# Mutating a nanobody against a fungal SSCRP protein

The target was an SSCRP protein from Leotiomyceta, possibly a single domain of it, and the binder was a 114-residue nanobody.

Target sequence: MKTFTITTSLALLVATISAAPSSKRQFDVSVTFNGADGASYFQAFPADDSVQPITNPLSVSSISSPGGGFCSFFGADGSETVVIGDETSIVAPPQVQVSGSCQTE

Starting nanobody: DVQLQESGGGLVQAGGSLRLSCAASGSIDSMTVSGWWRQAPGKEREFVARIERDVPPRLADSVKGRFTISIDSAENTLALQMNRLKPEDTAVYYCFAVGGRRYWGQGTQVTVSS

Predicted complex (target, then binder):
Amino acid sequence: MKTFTITTSLALLVATISAAPSSKRQFDVSVTFNGADGASYFQAFPADDSVQPITNPLSVSSISSPGGGFCSFFGADGSETVVIGDETSIVAPPQVQVSGSCQTE
Amino acid sequence: DVQLQESGGGLVQAGGSLRLSCAASGSIDSMTVSGWWRQAPGKEREFVARIERDVPPRLADSVKGRFTISIDSAENTLALQMNRLKPEDTAVYYCFAVGGRRYWGQGTQVTVSS
């Protein structure tokens, strides 16, 4: 490779093409899990498709993301909830969540 | 392990229509979510549309009113009807499905000429 080349004035010593973009090699999706009566918690998920445990015991009714991710979450009673980009998805029926994973949007 | 295969891409003039199909090796109806994503050269992937059981389909704002997503259960295929195509719709279109895991197709090229 050669290239390098973002020959803009700044790319003299540090190459942004390095390929795997260093500033984006692992960013986190900050996901909010909403339960009843205004209860909620959040947890960050690396956008690298790794499965992360969720240990909070709150029964979750919906899951919200600020965007940037394509995420899936699994509940203790068998739910699978998919959140794509900036949206809120319903957990049906409400239940505790036990694992999740995100990749980049 | 589910395999997804897209078809129906091609070259079309602006204002024209194409219908993309996605054949699945497993039951498409058993997936939690199925849909379409696209990526133009040099750009990040962009959500296009999704369909899931018991909720209305969701489409990206940029394609609402022009694109329709549907499932043909008898043929076990996911479809994307694309009308009034614009040059900005030029991209590789990927079928995706989620059910325990995330599955992606290999993509089909759609090119819209002005």

Residues are numbered sequentially along each chain, not by an antibody scheme. All structures and binding effects here came from computation, and none was measured.

The starting design sat against the target's strands. The binder's Val33, Trp37, Phe47, Phe96, Val98 and Trp104 together covered a hydrophobic patch formed by target Phe70, Val82 and Ile84. Around it, binder Thr32 and Gly100 hydrogen-bonded to target Glu80, binder Arg50 and Arg58 paired with target Glu87, and binder Arg102 paired with target Asp49.

Each mutant was built on the best design so far, called the reference, and compared with it. Mutations always refer to the binder.

## Thr32→Tyr, Arg50→Lys and Arg102→Phe

This triple mutant was predicted to bind worse than the starting design. Thr32 in CDR1 had hydrogen-bonded to target Glu80, Arg50 in CDR2 to the backbone of target Val82, and Arg102 in CDR3 to target Ser72, Ser101 and Gln103. The mutant could not be placed reliably on the target. Phenylalanine cannot replace the salt bridge to target Asp49, a plausible cost, but no mutation could be blamed individually.

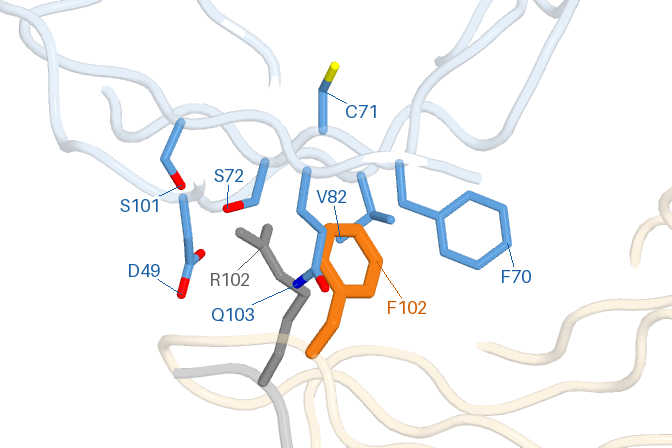
Arg102→Phe, with the old side chain in gray, the new one in orange and target residues, including Asp49, Phe70 and Ser72, in blue. In every panel, a dashed line is a polar contact in that particular model; the description keeps to bonds found in a majority of the models.

## Gly99→Arg

Relative to the reference, Gly99→Arg seemed to disfavor the modelled complex. This CDR3 glycine had only grazed target Glu80. A positive charge near a glutamate looks attractive, but no dependable pose emerged, and the contacts did not explain the decline.

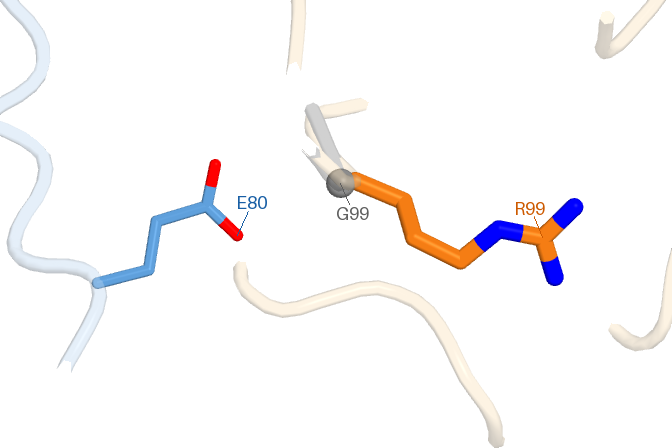
Gly99→Arg beside target Glu80.

## Val33→Ala

With Val33→Ala, the interaction was expected to be less favorable. The CDR1 valine had rested against target Val82, and the mutant's binding arrangement was uncertain. Alanine offers less hydrophobic surface, though whether that mattered here was unclear.

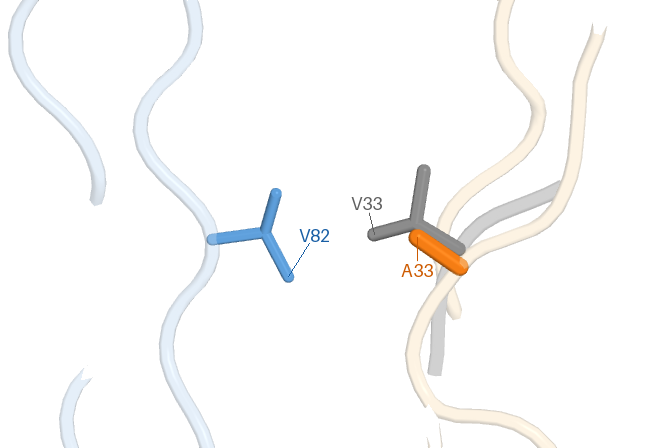
Val33→Ala beside target Val82.

## Gly99→Lys, Gly100→Ala and Arg102→Gly

Against the reference, this CDR3 mutant came out weaker in the prediction. Gly99 had contributed little contact, but Gly100 had bonded to target Glu80 through its backbone, and Arg102 had reached target Asp49, Phe70 and their polar neighbors. No trustworthy pose was found. Removing the long charged side chain may have hurt, as may replacing the flexible glycines.

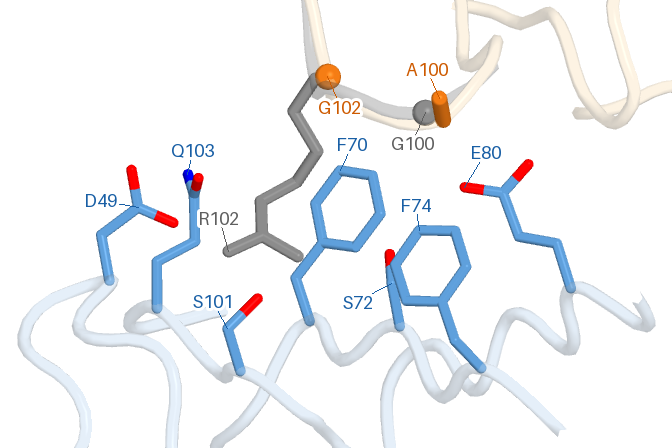
Arg102→Gly and Gly100→Ala, laid onto the earlier design's pose, with target residues including Asp49, Phe70 and Glu80.

## Arg102→Lys

With Arg102→Lys installed, the nanobody was predicted to be a far superior binder. Lysine kept the salt bridge to target Asp49, the hydrogen bonds to target Ser72 and Ser101, and the packing against target Phe70 and Gln103. It added contact with target Cys71 and gave up the hydrogen bond to Gln103.

A long side chain with a positive tip suits a site combining an aromatic ring with an acid. Both residues fit that description, however, and the small contact changes did not account for so large a gain. This mutant became the reference.

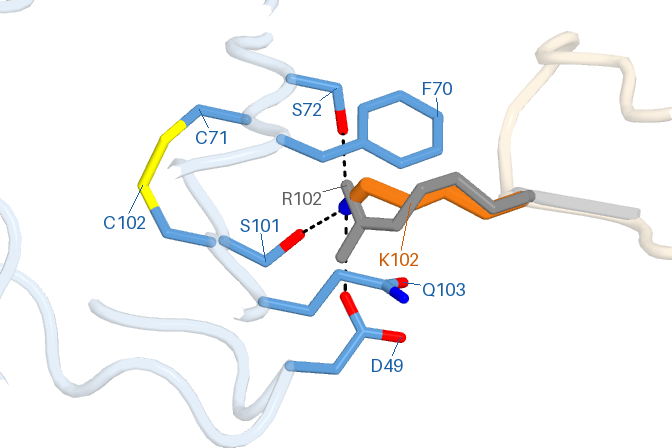
Arg102→Lys among target residues including Asp49, Phe70, Cys71, Ser72 and Ser101.

## Phe96→Trp

Computed binding worsened with Phe96→Trp. At this CDR3 position, both rings lay against target Phe70 and Ile84. The larger indole found no new partner and may have crowded an already covered patch.

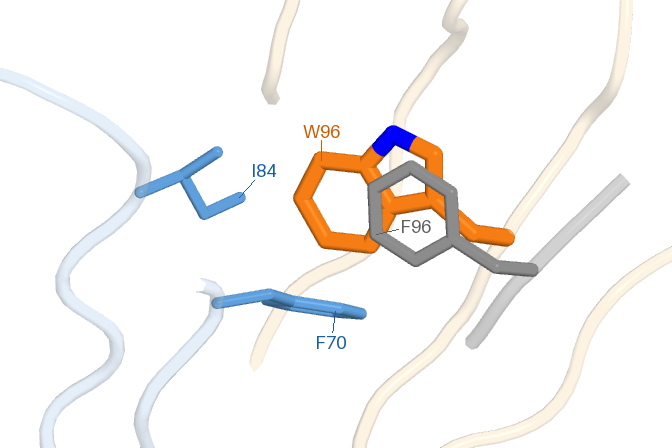
Phe96→Trp with target Phe70 and Ile84.

## Arg50→Lys, Phe96→Leu and Val98→Ile

Together, these mutations seemed to strongly disfavor the predicted complex. Arg50 had linked the backbone of target Val82 with target Glu87, while Phe96 and Val98 had covered target Phe70 and, respectively, Ile84 and Val82. The mutant had no reliable pose. Each swap preserved charge or hydrophobicity, so altered shape or hydrogen bonding was a possible cause, but the effects could not be separated.

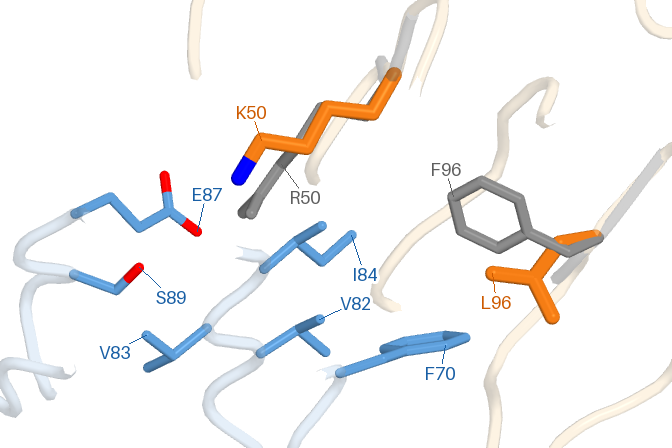
Arg50→Lys and Phe96→Leu, laid onto the earlier design's pose, with target residues including Phe70, Val82, Ile84 and Glu87.

## Lys102→Ile

Under Lys102→Ile, the interaction was expected to be much less favorable. Lysine had paired with target Asp49 and hydrogen-bonded to target Ser72 and Ser101. An isoleucine side chain can do neither, and the mutant could not be positioned with confidence. The site apparently needed more than hydrophobic contact with target Phe70.

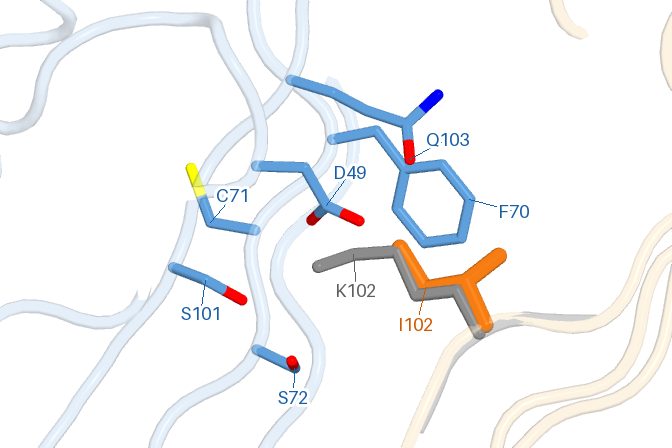
Lys102→Ile, laid onto the earlier design's pose, with target residues including Asp49, Phe70, Ser72 and Ser101.

## Gly100→Ser

Compared with the reference, Gly100→Ser gave far weaker predicted binding. Glycine had offered its backbone to target Glu80, and with serine no convincing pose remained. The loop may have needed a backbone conformation that glycine adopts easily, or had little room for a side chain.

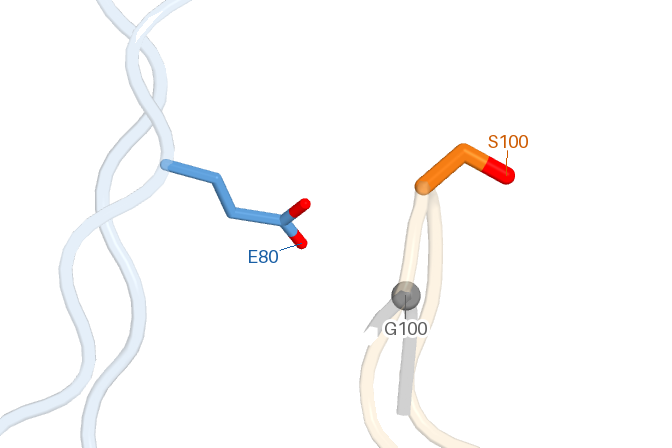
Gly100→Ser beside target Glu80.

## Arg50→Thr, Arg58→Ser and Val98→Lys

Carrying these mutations, the nanobody was modelled as a far inferior binder. Both CDR2 arginines had formed salt bridges with target Glu87 and hydrogen bonds to the target backbone, Arg50 at Val82 and Arg58 at Ile84. Val98 had sat against target Phe70 and Val82. The mutant's pose was unresolved. Short neutral residues probably could not replace the arginines, and lysine brought charge to a hydrophobic spot, so either change could have contributed.

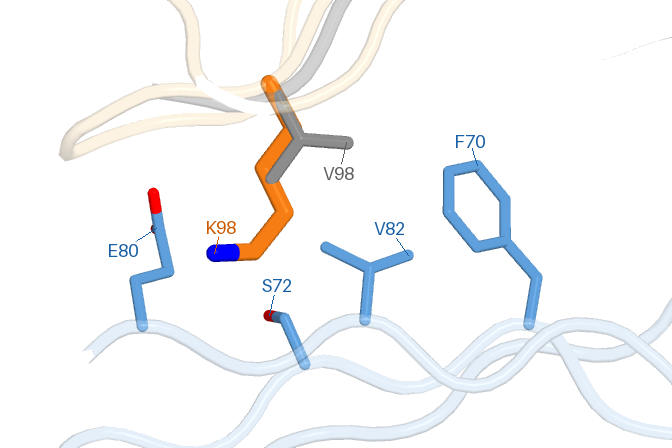
Val98→Lys, laid onto the earlier design's pose, with target Phe70, Ser72, Glu80 and Val82.

## Val33→Ala, Glu52→Lys and Gly99→Arg

Predicted binding improved with this combination. Glu52 in CDR2 had made no lasting contact, whereas lysine formed a salt bridge with target Glu87 and hydrogen bonds to target Ser89 and the backbone of target Val82. Ala33 still touched Val82, and Arg99 only brushed target Glu80. Elsewhere, binder Thr32 gained contact with Val82, and binder Trp37 lost contact with target Ile84.

Reversing a negative charge near Glu87 is an appealing explanation, especially as the other two mutations had each fared worse alone. Glu52→Lys was never tested by itself, though, so the gain belonged to the combination. All three mutations entered the reference.

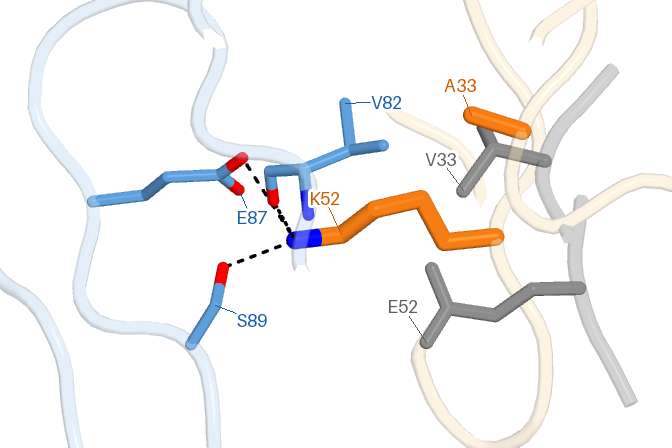
Glu52→Lys and Val33→Ala with target Val82, Glu87 and Ser89.

## Gly100→Asp

Relative to the new reference, Gly100→Asp appeared to disfavor binding in the model. The backbone hydrogen bond to target Glu80 survived, and binder Trp37 regained contact with target Ile84. Repulsion from Glu80 may have played a part, but neutral serine had also fared poorly, suggesting a preference for glycine itself.

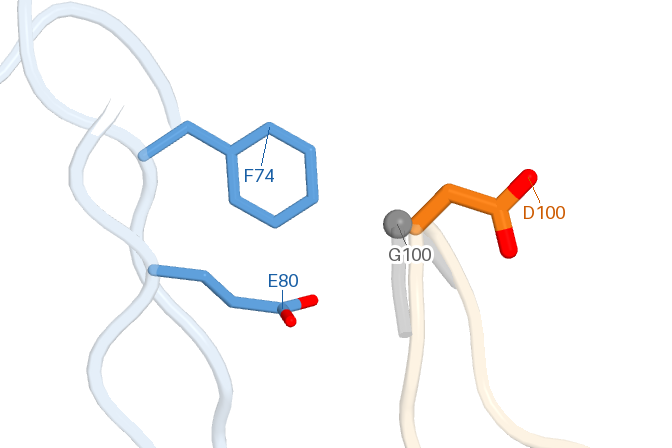
Gly100→Asp with target Phe74 and Glu80.

## Arg99→Asn

With Arg99→Asn, the interaction was expected to be essentially unaffected. Both residues only skimmed target Glu80, so the positive charge apparently contributed little. The reference kept arginine.

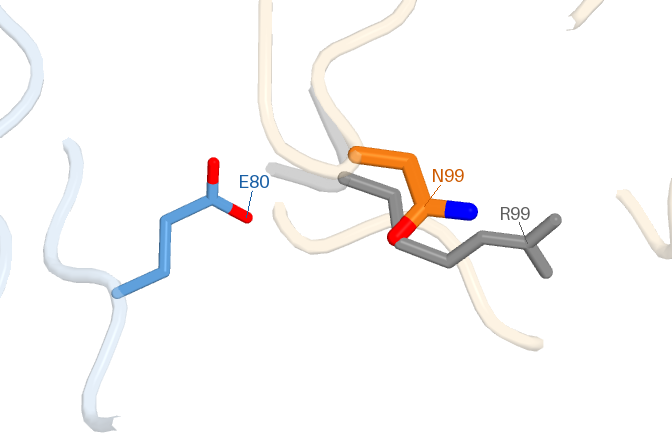
Arg99→Asn beside target Glu80.

## Ser30→Leu

Against the reference, Ser30→Leu was about equivalent in predicted binding. Neither residue at this CDR1 position made sustained contact with the target, so the added hydrophobic surface presumably had nothing to cover. Serine was retained.

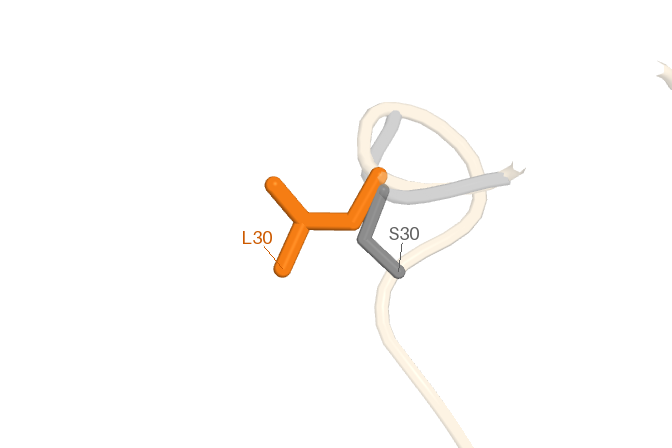
Ser30→Leu, with the old binder laid onto the new pose and no target residue close enough to be drawn.

## Thr32→Val

With Thr32→Val installed, the nanobody was computed to be a comparable binder. Valine, similar in shape but lacking the hydroxyl, kept the packing against target Glu80 and Val82 and lost the hydrogen bond to Glu80. Binder Trp37 regained target Ile84, while binder Lys102 lost its contact with target Cys71 and a hydrogen bond to target Ser101. Shape may have mattered more than the hydroxyl. Threonine stayed.

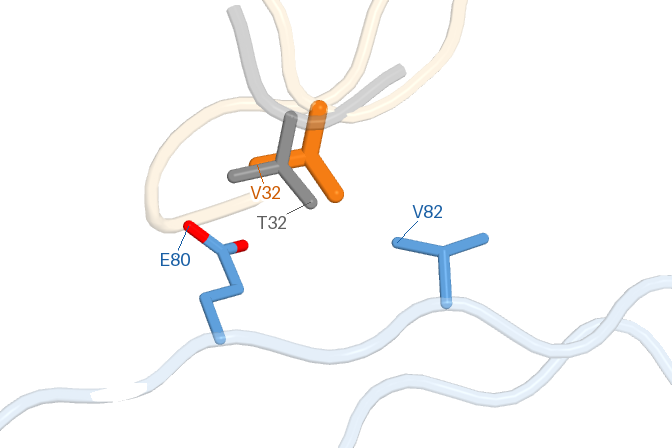
Thr32→Val with target Glu80 and Val82.

## Lys102→Arg

Predicted binding held steady when Lys102→Arg restored the original residue. Arginine kept the salt bridge to target Asp49 and the bonds to target Ser72 and Ser101. It added a hydrogen bond to target Gln103 and touched target Cys102 in place of Cys71. Lysine remained in the reference, but its large earlier advantage seemed to depend on the surrounding sequence.

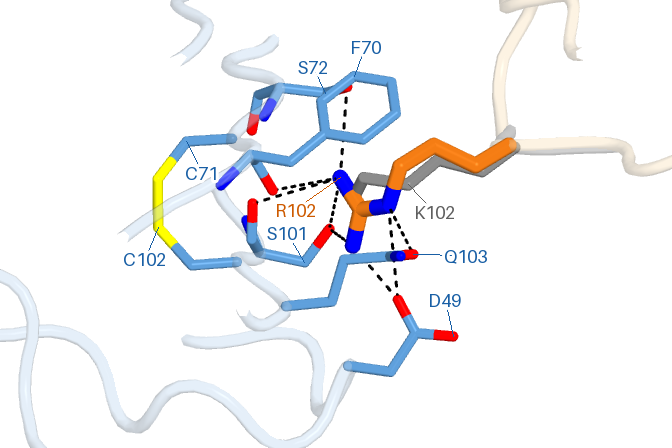
Lys102→Arg among target residues including Asp49, Phe70, Ser72, Ser101 and Gln103.

## Phe96→Ser

Relative to the reference, Phe96→Ser seemed to favor the predicted complex. Phenylalanine had packed against target Phe70 and Ile84, while serine hardly reached Phe70. Binder Trp37 gained contact with target Ile84 and left target Glu105, binder Trp104 gained a hydrogen bond to target Gln103, and binder Arg58 lost its salt bridge to target Glu87.

Removing the ring may have let the framework tryptophans settle against the target, a reading consistent with the poorer result for the bulkier Phe96→Trp. This mutant became the reference.

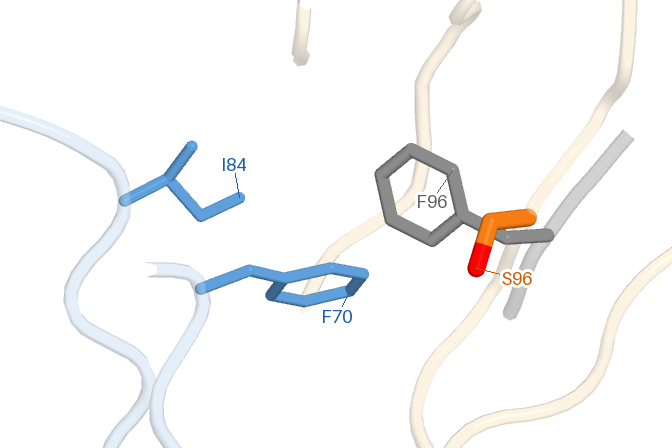
Phe96→Ser with target Phe70 and Ile84.

## The resulting design

The best design overall carried Val33→Ala, Glu52→Lys, Phe96→Ser, Gly99→Arg and Arg102→Lys. It was predicted to bind far better than the starting design, with a confidently modelled interface.

Final nanobody: DVQLQESGGGLVQAGGSLRLSCAASGSIDSMTASGWWRQAPGKEREFVARIKRDVPPRLADSVKGRFTISIDSAENTLALQMNRLKPEDTAVYYCSAVRGRKYWGQGTQVTVSS

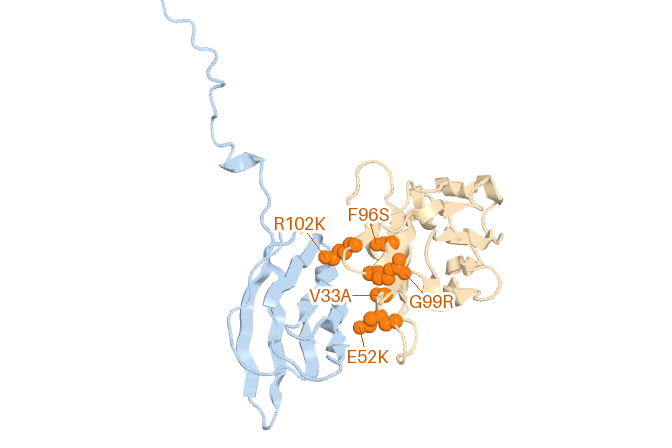
The whole final complex, with the target in pale blue, the binder in pale orange and side chains that differ from the start as orange spheres.

## What this target wants from a binder

The predictions favored covering target Phe70, Val82 and Ile84 with hydrophobic side chains, supplied by binder Trp37, Phe47, Val98 and Trp104, with Ala33 alongside. More bulk was not necessarily helpful: at binder position 96, serine was preferred to phenylalanine and tryptophan fared worse.

Around that patch, they favored long, positive side chains facing the target's acids. Binder position 102 suited lysine or arginine, reaching target Asp49, Ser72 and Ser101. In the final model, binder Arg50 and Lys52 paired with target Glu87, and binder Arg58 with target Glu105, while Lys52 and Arg58 also bonded to the target's backbone. Binder Glu44 added a salt bridge to target Arg25. These other pairings were never tested by single mutations.

Near target Glu80, the predictions favored glycine at binder position 100 and accepted threonine or valine at 32. Binder positions 30 and 99 looked peripheral, although the result at 99 varied with context. The changes to avoid were a side chain at 100, loss of the positive charge at 102, extra bulk at 96 and, less certainly, replacement of Arg50, Arg58 or Val98, which were only ever changed in combination.